The starting design is a nanobody (VHH) modelled against subunit IIB of a PTS galactitol transporter from Chloroflexota, which it meets with its CDR loops and the adjoining framework face. All structures here are computed, and every outcome is a prediction drawn from a modelled interface, not a measurement.

Target sequence: MYKVKIIVVCGSGVAMAMHAAFKLREALEKEKLYVHIDGTGNNELASRIGSYDMVVSNAQVTVKTDKPVFSAIPLITGVGEKELLAQIVAKVKEIQEAKNGAK

Starting design: QVQLQESGGGLVQAGGSLRLSCAASGRGFIPPVMAWFRQTPGKEREFVAAIRMRRGSTLYADSVKGRLTISRGNAKNTVSLQMNVLKPDDTAVYYCAAVARVGGRNHEYWGQGTQVTVSS

Predicted starting complex, target first:
Amino acid sequence: MYKVKIIVVCGSGVAMAMHAAFKLREALEKEKLYVHIDGTGNNELASRIGSYDMVVSNAQVTVKTDKPVFSAIPLITGVGEKELLAQIVAKVKEIQEAKNGAK
Amino acid sequence: QVQLQESGGGLVQAGGSLRLSCAASGRGFIPPVMAWFRQTPGKEREFVAAIRMRRGSTLYADSVKGRLTISRGNAKNTVSLQMNVLKPDDTAVYYCAAVARVGGRNHEYWGQGTQVTVSS
Repeated sequence: MYKVKIIVVCGSGVAMAMHAAFKLREALEKEKLYVHIDGTGNNELASRIGSYDMVVSNAQVTVKTDKPVFSAIPLITGVGEKELLAQIVAKVKEIQEAKNGAK
Repeated sequence: QVQLQESGGGLVQAGGSLRLSCAASGRGFIPPVMAWFRQTPGKEREFVAAIRMRRGSTLYADSVKGRLTISRGNAKNTVSLQMNVLKPDDTAVYYCAAVARVGGRNHEYWGQGTQVTVSS
């Protein structure tokens, strides 16, 4: 089974971005979705994004990409958190199905 | 009011090891997350590792996986960073950071940094 790879971008508020990353992993595990989550700085994203399926960021992502990009802010503030998590769960399932089905 | 103090930095030969520590202090301070960042001159701070203090779960930058290990320290509200197989590229000022809830809001706190220098 393909493990979806998520990169978390730390802009300003970087410790809060990691707090959001922990909340994200816990929510996905409740849905029995086991993923790879790595952290990166904003300046490293361009060189690393090719190895990942999805971006979650507490900063504006300026890298041009066709990969899904989600804001970490709802995970930090709690406002819109459930909606964001539902969107991310759905996207993880979609990517996983596409990768498994391509075989 | 909340203070973070890093320690354990220094000069080490390539291939060597070093252990950094960070202690968080302050009235009512219980950080849910503590982290290490590093910065070289002319560059932005980059993420190294983070730990959720109550559960102990960790996250690492891809560049340090397998060489650097964040863990909770023996003392309350402390973390350490075990650094093995050090390379000259690991030379940086290492900063400790914490998230703490103050006045009903999450706040981010930073230490002053500790220098790590890896010579060839």

Numbering runs sequentially along each chain, not by an antibody scheme. Binder V33, A50, R52 and L59 surround F22 on a target helix, while binder F37, F47, V99, E108 and W110 cover the start of that helix and the preceding loop. Salt bridges join binder R52 to target E26 and binder K65 to target D38. Binder E46 and D62 lie near like charges, target E44 and D38 respectively. Each variant is made from, and compared with, the best design so far, called the baseline.

The first edit, V33T, replaces a CDR1 valine that rests against target H19 and F22. It is expected to enhance affinity and becomes part of the baseline. Threonine keeps the F22 contact and hydrogen-bonds to H19, suggesting that a hydroxyl suits this partly polar spot when the side chain's shape is preserved.

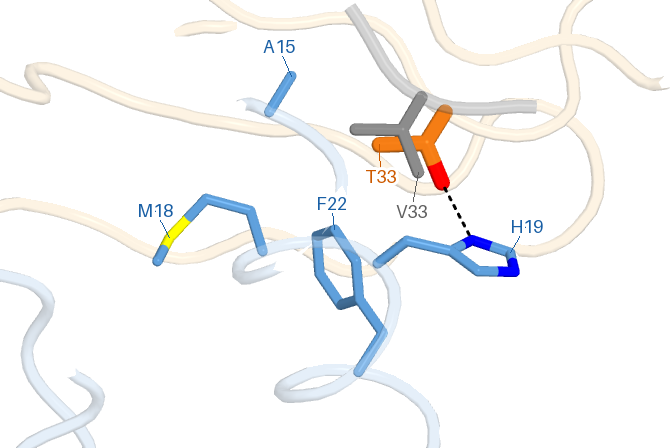
V33T is shown with the old side chain in gray, the new one in orange, and target A15, M18, H19 and F22 in blue. Dashes in these pictures mark polar contacts in a single prediction; the text follows the consensus of the predictions, so the two can differ.

L59V shortens a CDR2 leucine that touches target A21, F22, R25 and I37. The variant comes out far ahead in the prediction and is carried forward. Valine retains F22 and I37 but exchanges the others for target M18 and D38. Elsewhere, binder F37 meets target C10, binder D62 meets target R48, and binder K65 hydrogen-bonds to target H36. The shorter side chain may let the neighbouring framework settle closer to the target.

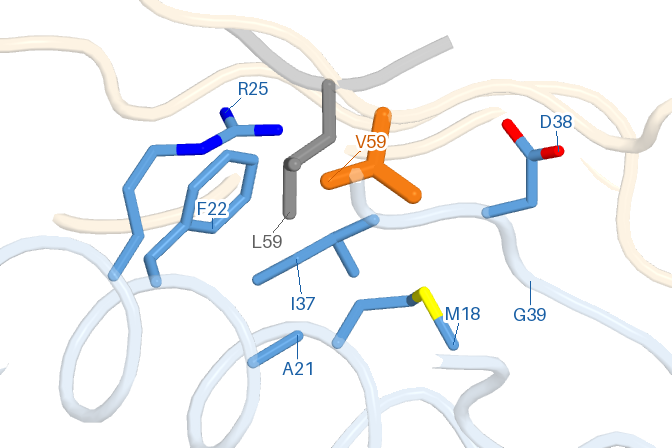
L59V is shown among target M18, A21, F22, R25, I37 and D38.

In CDR2, S57I puts isoleucine in place of a serine that only grazes target F22 and R25. The predicted effect is negative, and the edit is dropped. Isoleucine leans on R25 and binder R55 gains a salt bridge to target E29, but the backbone hydrogen bond between binder T58 and target R25 is lost. The branched side chain may disturb that bond while offering the arginine no polar partner.

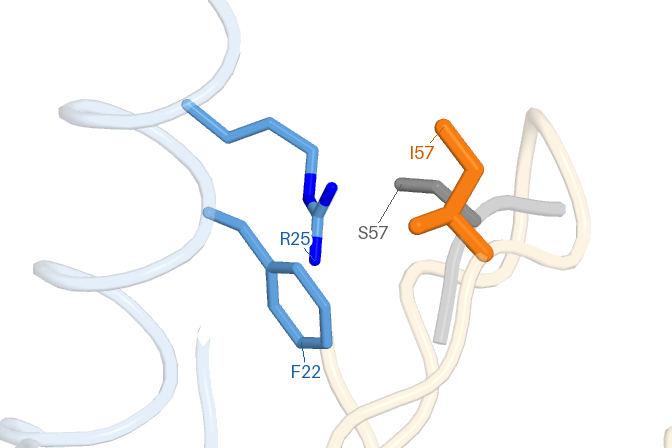
S57I is shown beside target F22 and R25.

R52E reverses the charge of a CDR2 arginine that lies against target F22 and pairs with target E26. Predicted affinity is about the same, so the baseline stands. Glutamate still touches F22 but now faces a like charge in E26. Binder R54 and R55 form salt bridges to target E26 and E29 respectively, and binder S57 reaches F22, which together may offset the repulsion.

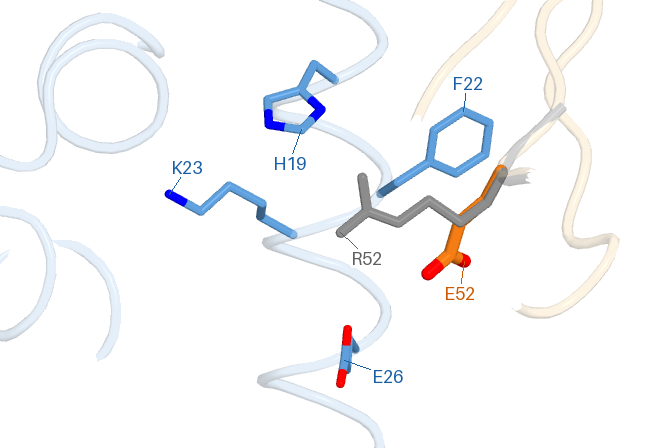
R52E is shown with target H19, F22, K23 and E26.

S57D introduces an acid at the CDR2 serine that lightly brushes target F22 and R25. By the model this variant is more likely to bind, and it becomes the baseline. Aspartate contacts F22 and forms a salt bridge with R25, while binder R55 pairs with target E29 and binder W110 touches target A15. Since the R55 bridge also appears with isoleucine, charge pairing with R25 is the likelier source of the gain.

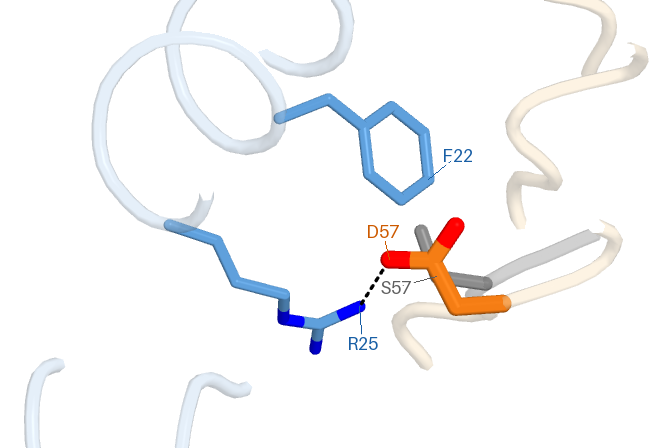
S57D is shown next to target F22 and R25.

V59L restores the original CDR2 leucine where valine contacts target M18, F22, I37 and D38. The edit is expected to reduce affinity, and valine stays. Leucine returns to target A21 and R25 at the expense of M18 and D38, and binder R45 gains a main-chain hydrogen bond with target G13. The result agrees with the earlier comparison and suggests that valine fits better between the target's helix and strand.

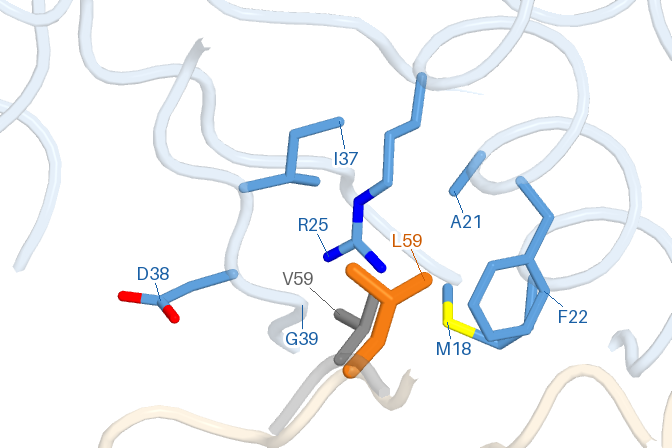
V59L is shown among target M18, A21, F22, R25, I37 and D38.

In CDR3, N106K replaces an asparagine that touches target M16. The prediction is essentially unmoved, and the edit is not kept. Lysine holds M16 and extends to target H19, but it also approaches the positive charge of target K23. The added contact and the repulsion may cancel.

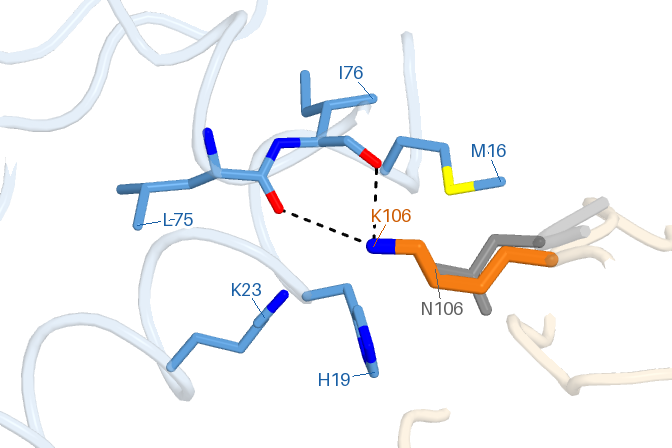
N106K is shown with target M16, H19, K23, L75 and I76.

T58L alters a CDR2 threonine whose backbone hydrogen-bonds to target R25. The variant comes out behind in the prediction and is set aside. Leucine makes the same backbone bond, so the contacts do not explain the loss. One possibility is that threonine, which favors extended conformations, better supports this stretch of the binder.

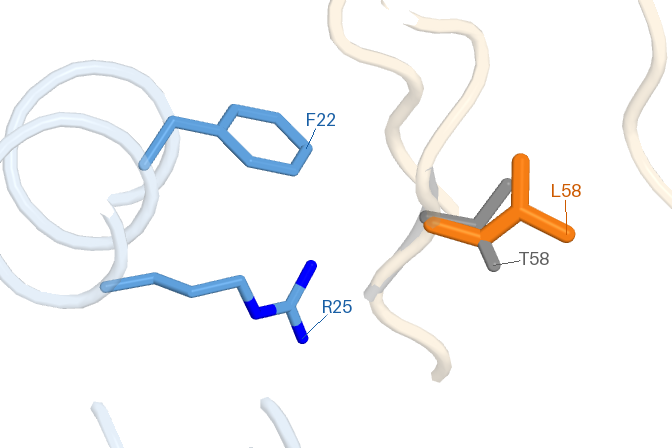
T58L is shown near target F22 and R25.

R52K substitutes lysine for the CDR2 arginine that contacts target F22 and bridges to target E26. The predicted effect is strongly negative, so arginine remains. The model cannot place this variant on the target reliably, leaving no new contacts to interpret. Because glutamate is tolerated here, loss of the arginine's salt bridge is not a sufficient explanation, and the cause remains unclear.

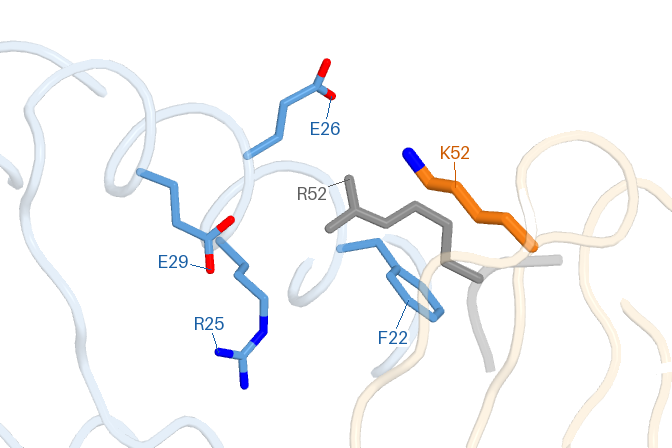
R52K is shown with target F22, R25, E26 and E29.

T33L enlarges the CDR1 threonine that hydrogen-bonds to target H19 and lies against both H19 and F22. By the model the variant is much less likely to bind, and it is discarded. Leucine adds target M18 to these contacts but cannot make the hydrogen bond. Binder P32 loses touch with H19, while binder D62 gains a hydrogen bond to target Y52. Extra bulk probably shifts CDR1 against the helix.

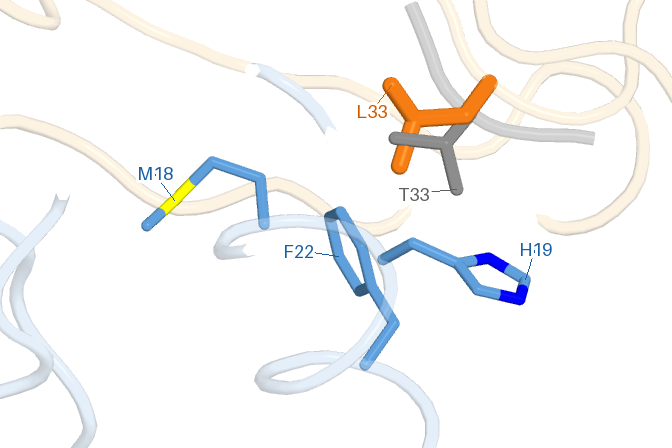
T33L is shown against target M18, H19 and F22.

V99E places a charge at a CDR3 valine nestled against target A15, M16 and H19. It is expected to reduce affinity greatly and is not retained. Glutamate touches and hydrogen-bonds to H19 but leaves A15 and M16. Binder P32 and T33 lose their hold on H19, including the threonine's hydrogen bond, although binder D62 bonds to target Y52. The acid seems to give up a nonpolar fit while competing with CDR1 for the histidine.

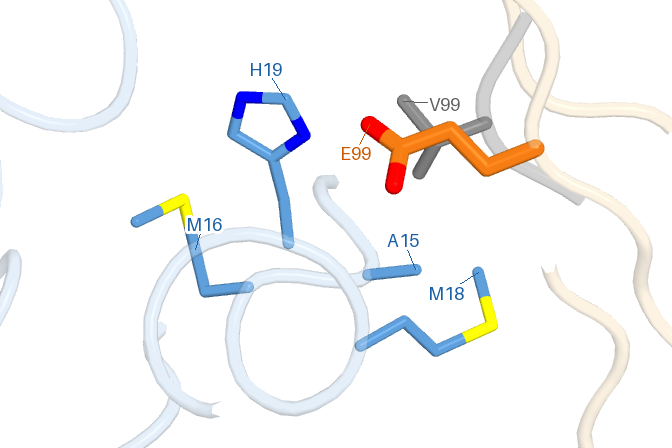
V99E is shown with target A15, M16, M18 and H19.

A50L adds bulk to a CDR2 alanine that sits against target M18 and F22. The variant falls far behind in the prediction, leaving the baseline unchanged. No dependable binding arrangement emerges. A plausible reading is that the space beside these large target side chains admits a methyl group but not a leucine.

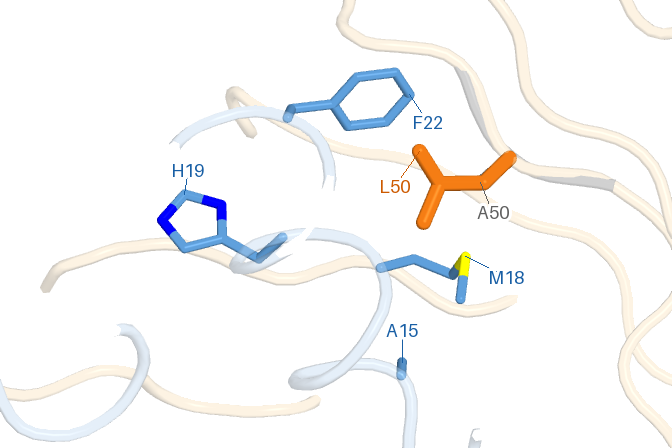
A50L is laid onto the baseline pose, with target A15, M18, H19 and F22.

A50S adds just a hydroxyl to the same alanine, again facing target M18 and F22. The predicted effect is sharply negative, and alanine is kept. The modelled complex is too uncertain to read for contacts. Serine is close to alanine in size, so the site probably also penalizes a polar group buried against methionine and phenylalanine.

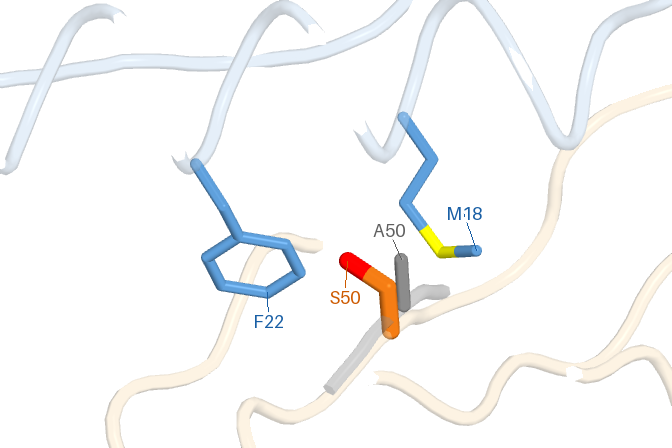
A50S is shown beside target M18 and F22.

P32Q exchanges a CDR1 proline in contact with target H19 for glutamine. The variant is about as likely to bind, by the model, and the baseline is retained. Glutamine touches H19 as proline does, which suggests that this contact does not depend on the rigid ring.

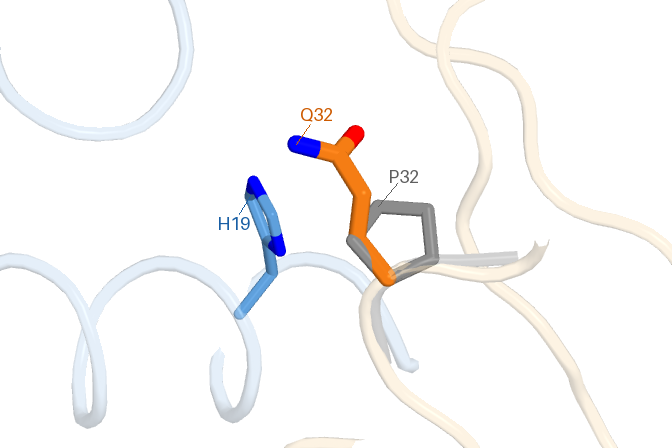
P32Q is shown next to target H19.

T33Y brings an aromatic ring to the CDR1 position where threonine touches target H19 and F22 and hydrogen-bonds to the histidine. The edit is expected to reduce affinity and is dropped. Tyrosine preserves those interactions, but binder P32 and V99 part from H19, and binder F37 from target G13. Binder E44 now meets target S12, and binder D62 hydrogen-bonds to target Y52 and, through the main chain, target G39. The ring appears to shift the binder, at a cost these new contacts do not repay.

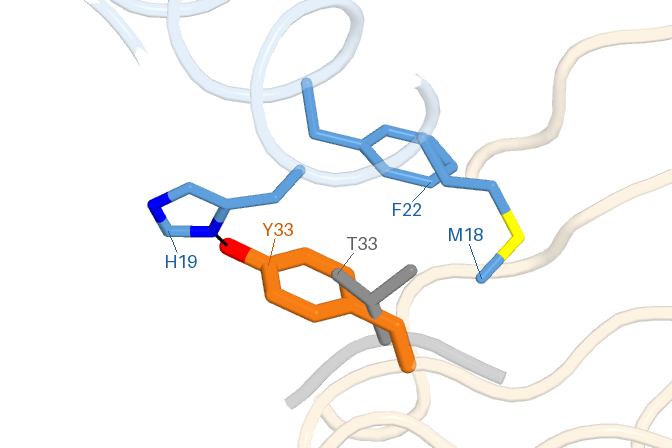
T33Y is shown against target M18, H19 and F22.

D57G removes the CDR2 side chain that contacts target F22 and pairs with target R25. The variant comes out far behind in the prediction, so aspartate stays. Glycine scarcely reaches either residue, and the bridge from binder R55 to target E29 also disappears. The lost charge pairs, perhaps compounded by a more flexible loop, are the likely cause.

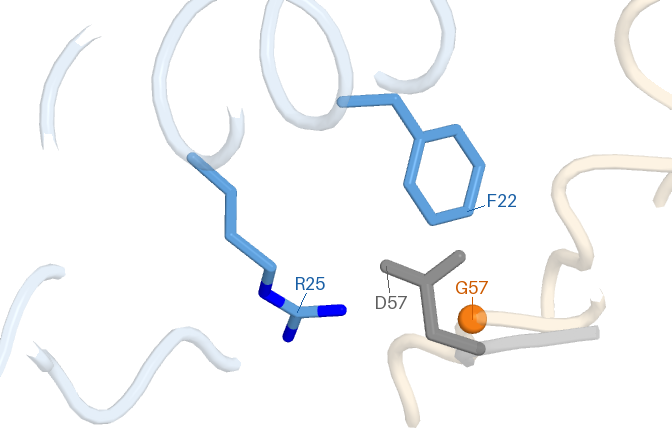
D57G is shown with target F22 and R25.

V59G strips the side chain from the CDR2 valine lying against target M18, F22, I37 and D38. By the model, binding becomes far less likely, and the edit is rejected. The variant finds no well-defined placement on the target. Glycine would presumably leave a cavity where valine spans helix and strand, and it may loosen the binder's backbone too.

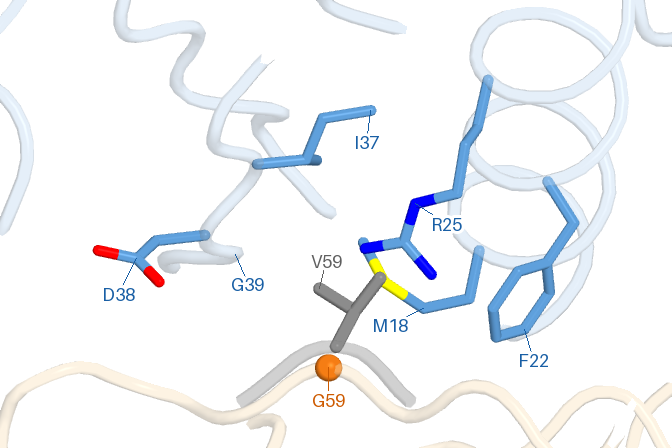
V59G is laid onto the baseline pose, with target M18, F22, R25, I37, D38 and G39.

V59S puts a small polar residue at that valine's site among target M18, F22, I37 and D38. It is expected to reduce affinity substantially, and valine remains. The model gives no trustworthy complex to inspect. Serine is probably too small and too polar for this largely hydrophobic patch.

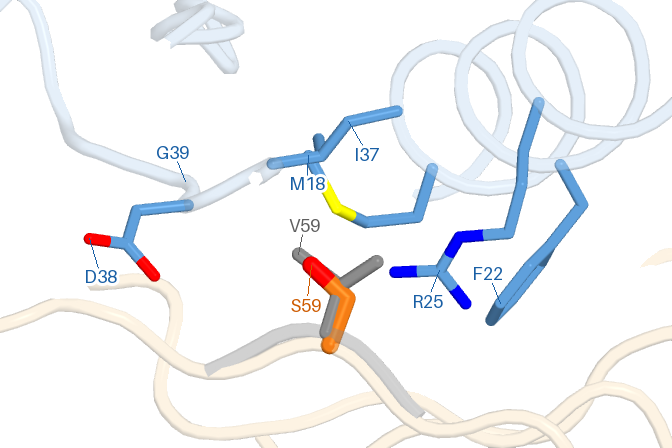
V59S is laid onto the baseline pose, with target M18, F22, R25, I37, D38 and G39.

T33V returns CDR1 to its original valine, replacing the threonine that touches target H19 and F22 and hydrogen-bonds to H19. The predicted effect is roughly neutral, and threonine stays in the baseline. Valine contacts only F22, and binder P32 leaves H19. However, binder N106 now hydrogen-bonds to H19, and binder D62 bonds to target G39 and Y52. These bonds may compensate, so the advantage of threonine in the starting design appears to depend on the surrounding sequence.

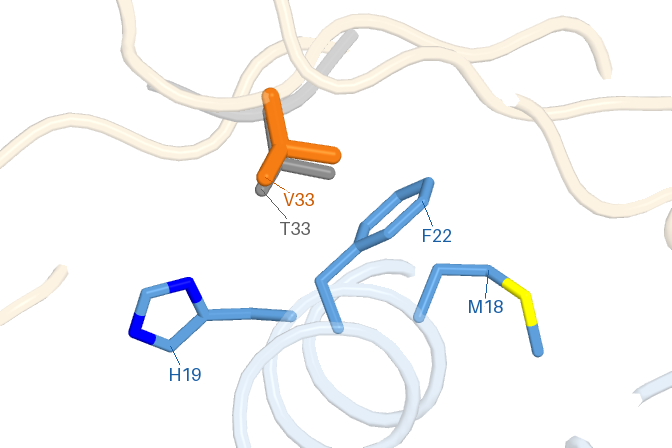
T33V is shown with target M18, H19 and F22.

The best design overall carries V33T, S57D and L59V. It comes out far ahead of the starting design in the prediction, and its interface is modelled with confidence.

Final design: QVQLQESGGGLVQAGGSLRLSCAASGRGFIPPTMAWFRQTPGKEREFVAAIRMRRGDTVYADSVKGRLTISRGNAKNTVSLQMNVLKPDDTAVYYCAAVARVGGRNHEYWGQGTQVTVSS

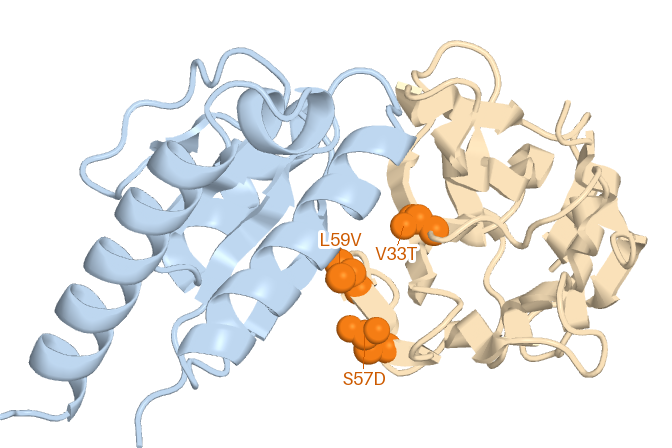
The whole final complex is shown with the target in pale blue, the binder in pale orange, and the side chains that differ from the start as orange spheres.

Against this target, the predictions favor compact side chains on the helix face formed by target M18, H19 and F22. Binder position 50 does best with alanine, tolerating neither leucine nor serine. Position 59 prefers valine, which reaches both the helix and the strand at target I37 and D38; leucine does worse, and glycine and serine far worse. Position 33 suits a small branched residue, with threonine matching or exceeding valine, while leucine and tyrosine are disfavored. At position 99, nonpolar valine against target A15 and M16 is strongly preferred to glutamate. Binder F37, F47, E108 and W110 extend the interface over the start of the helix and its preceding loop, though no variant tests them.

Around this core, the predictions favor aspartate at binder position 57 opposite target R25, with threonine retained at 58. Binder R52, R55, D62 and K65 pair with target E26, E29, R48 and D38 respectively. Charge alone is an unreliable guide at position 52, where glutamate roughly matches arginine but lysine falls far short. Binder positions 32 and 106 accept the substitutions tried without benefit. The main things to avoid are extra bulk at 33, 50 and 59, serine at 50 or 59, an acid at 99, isoleucine at 57, and glycine at 57 or 59.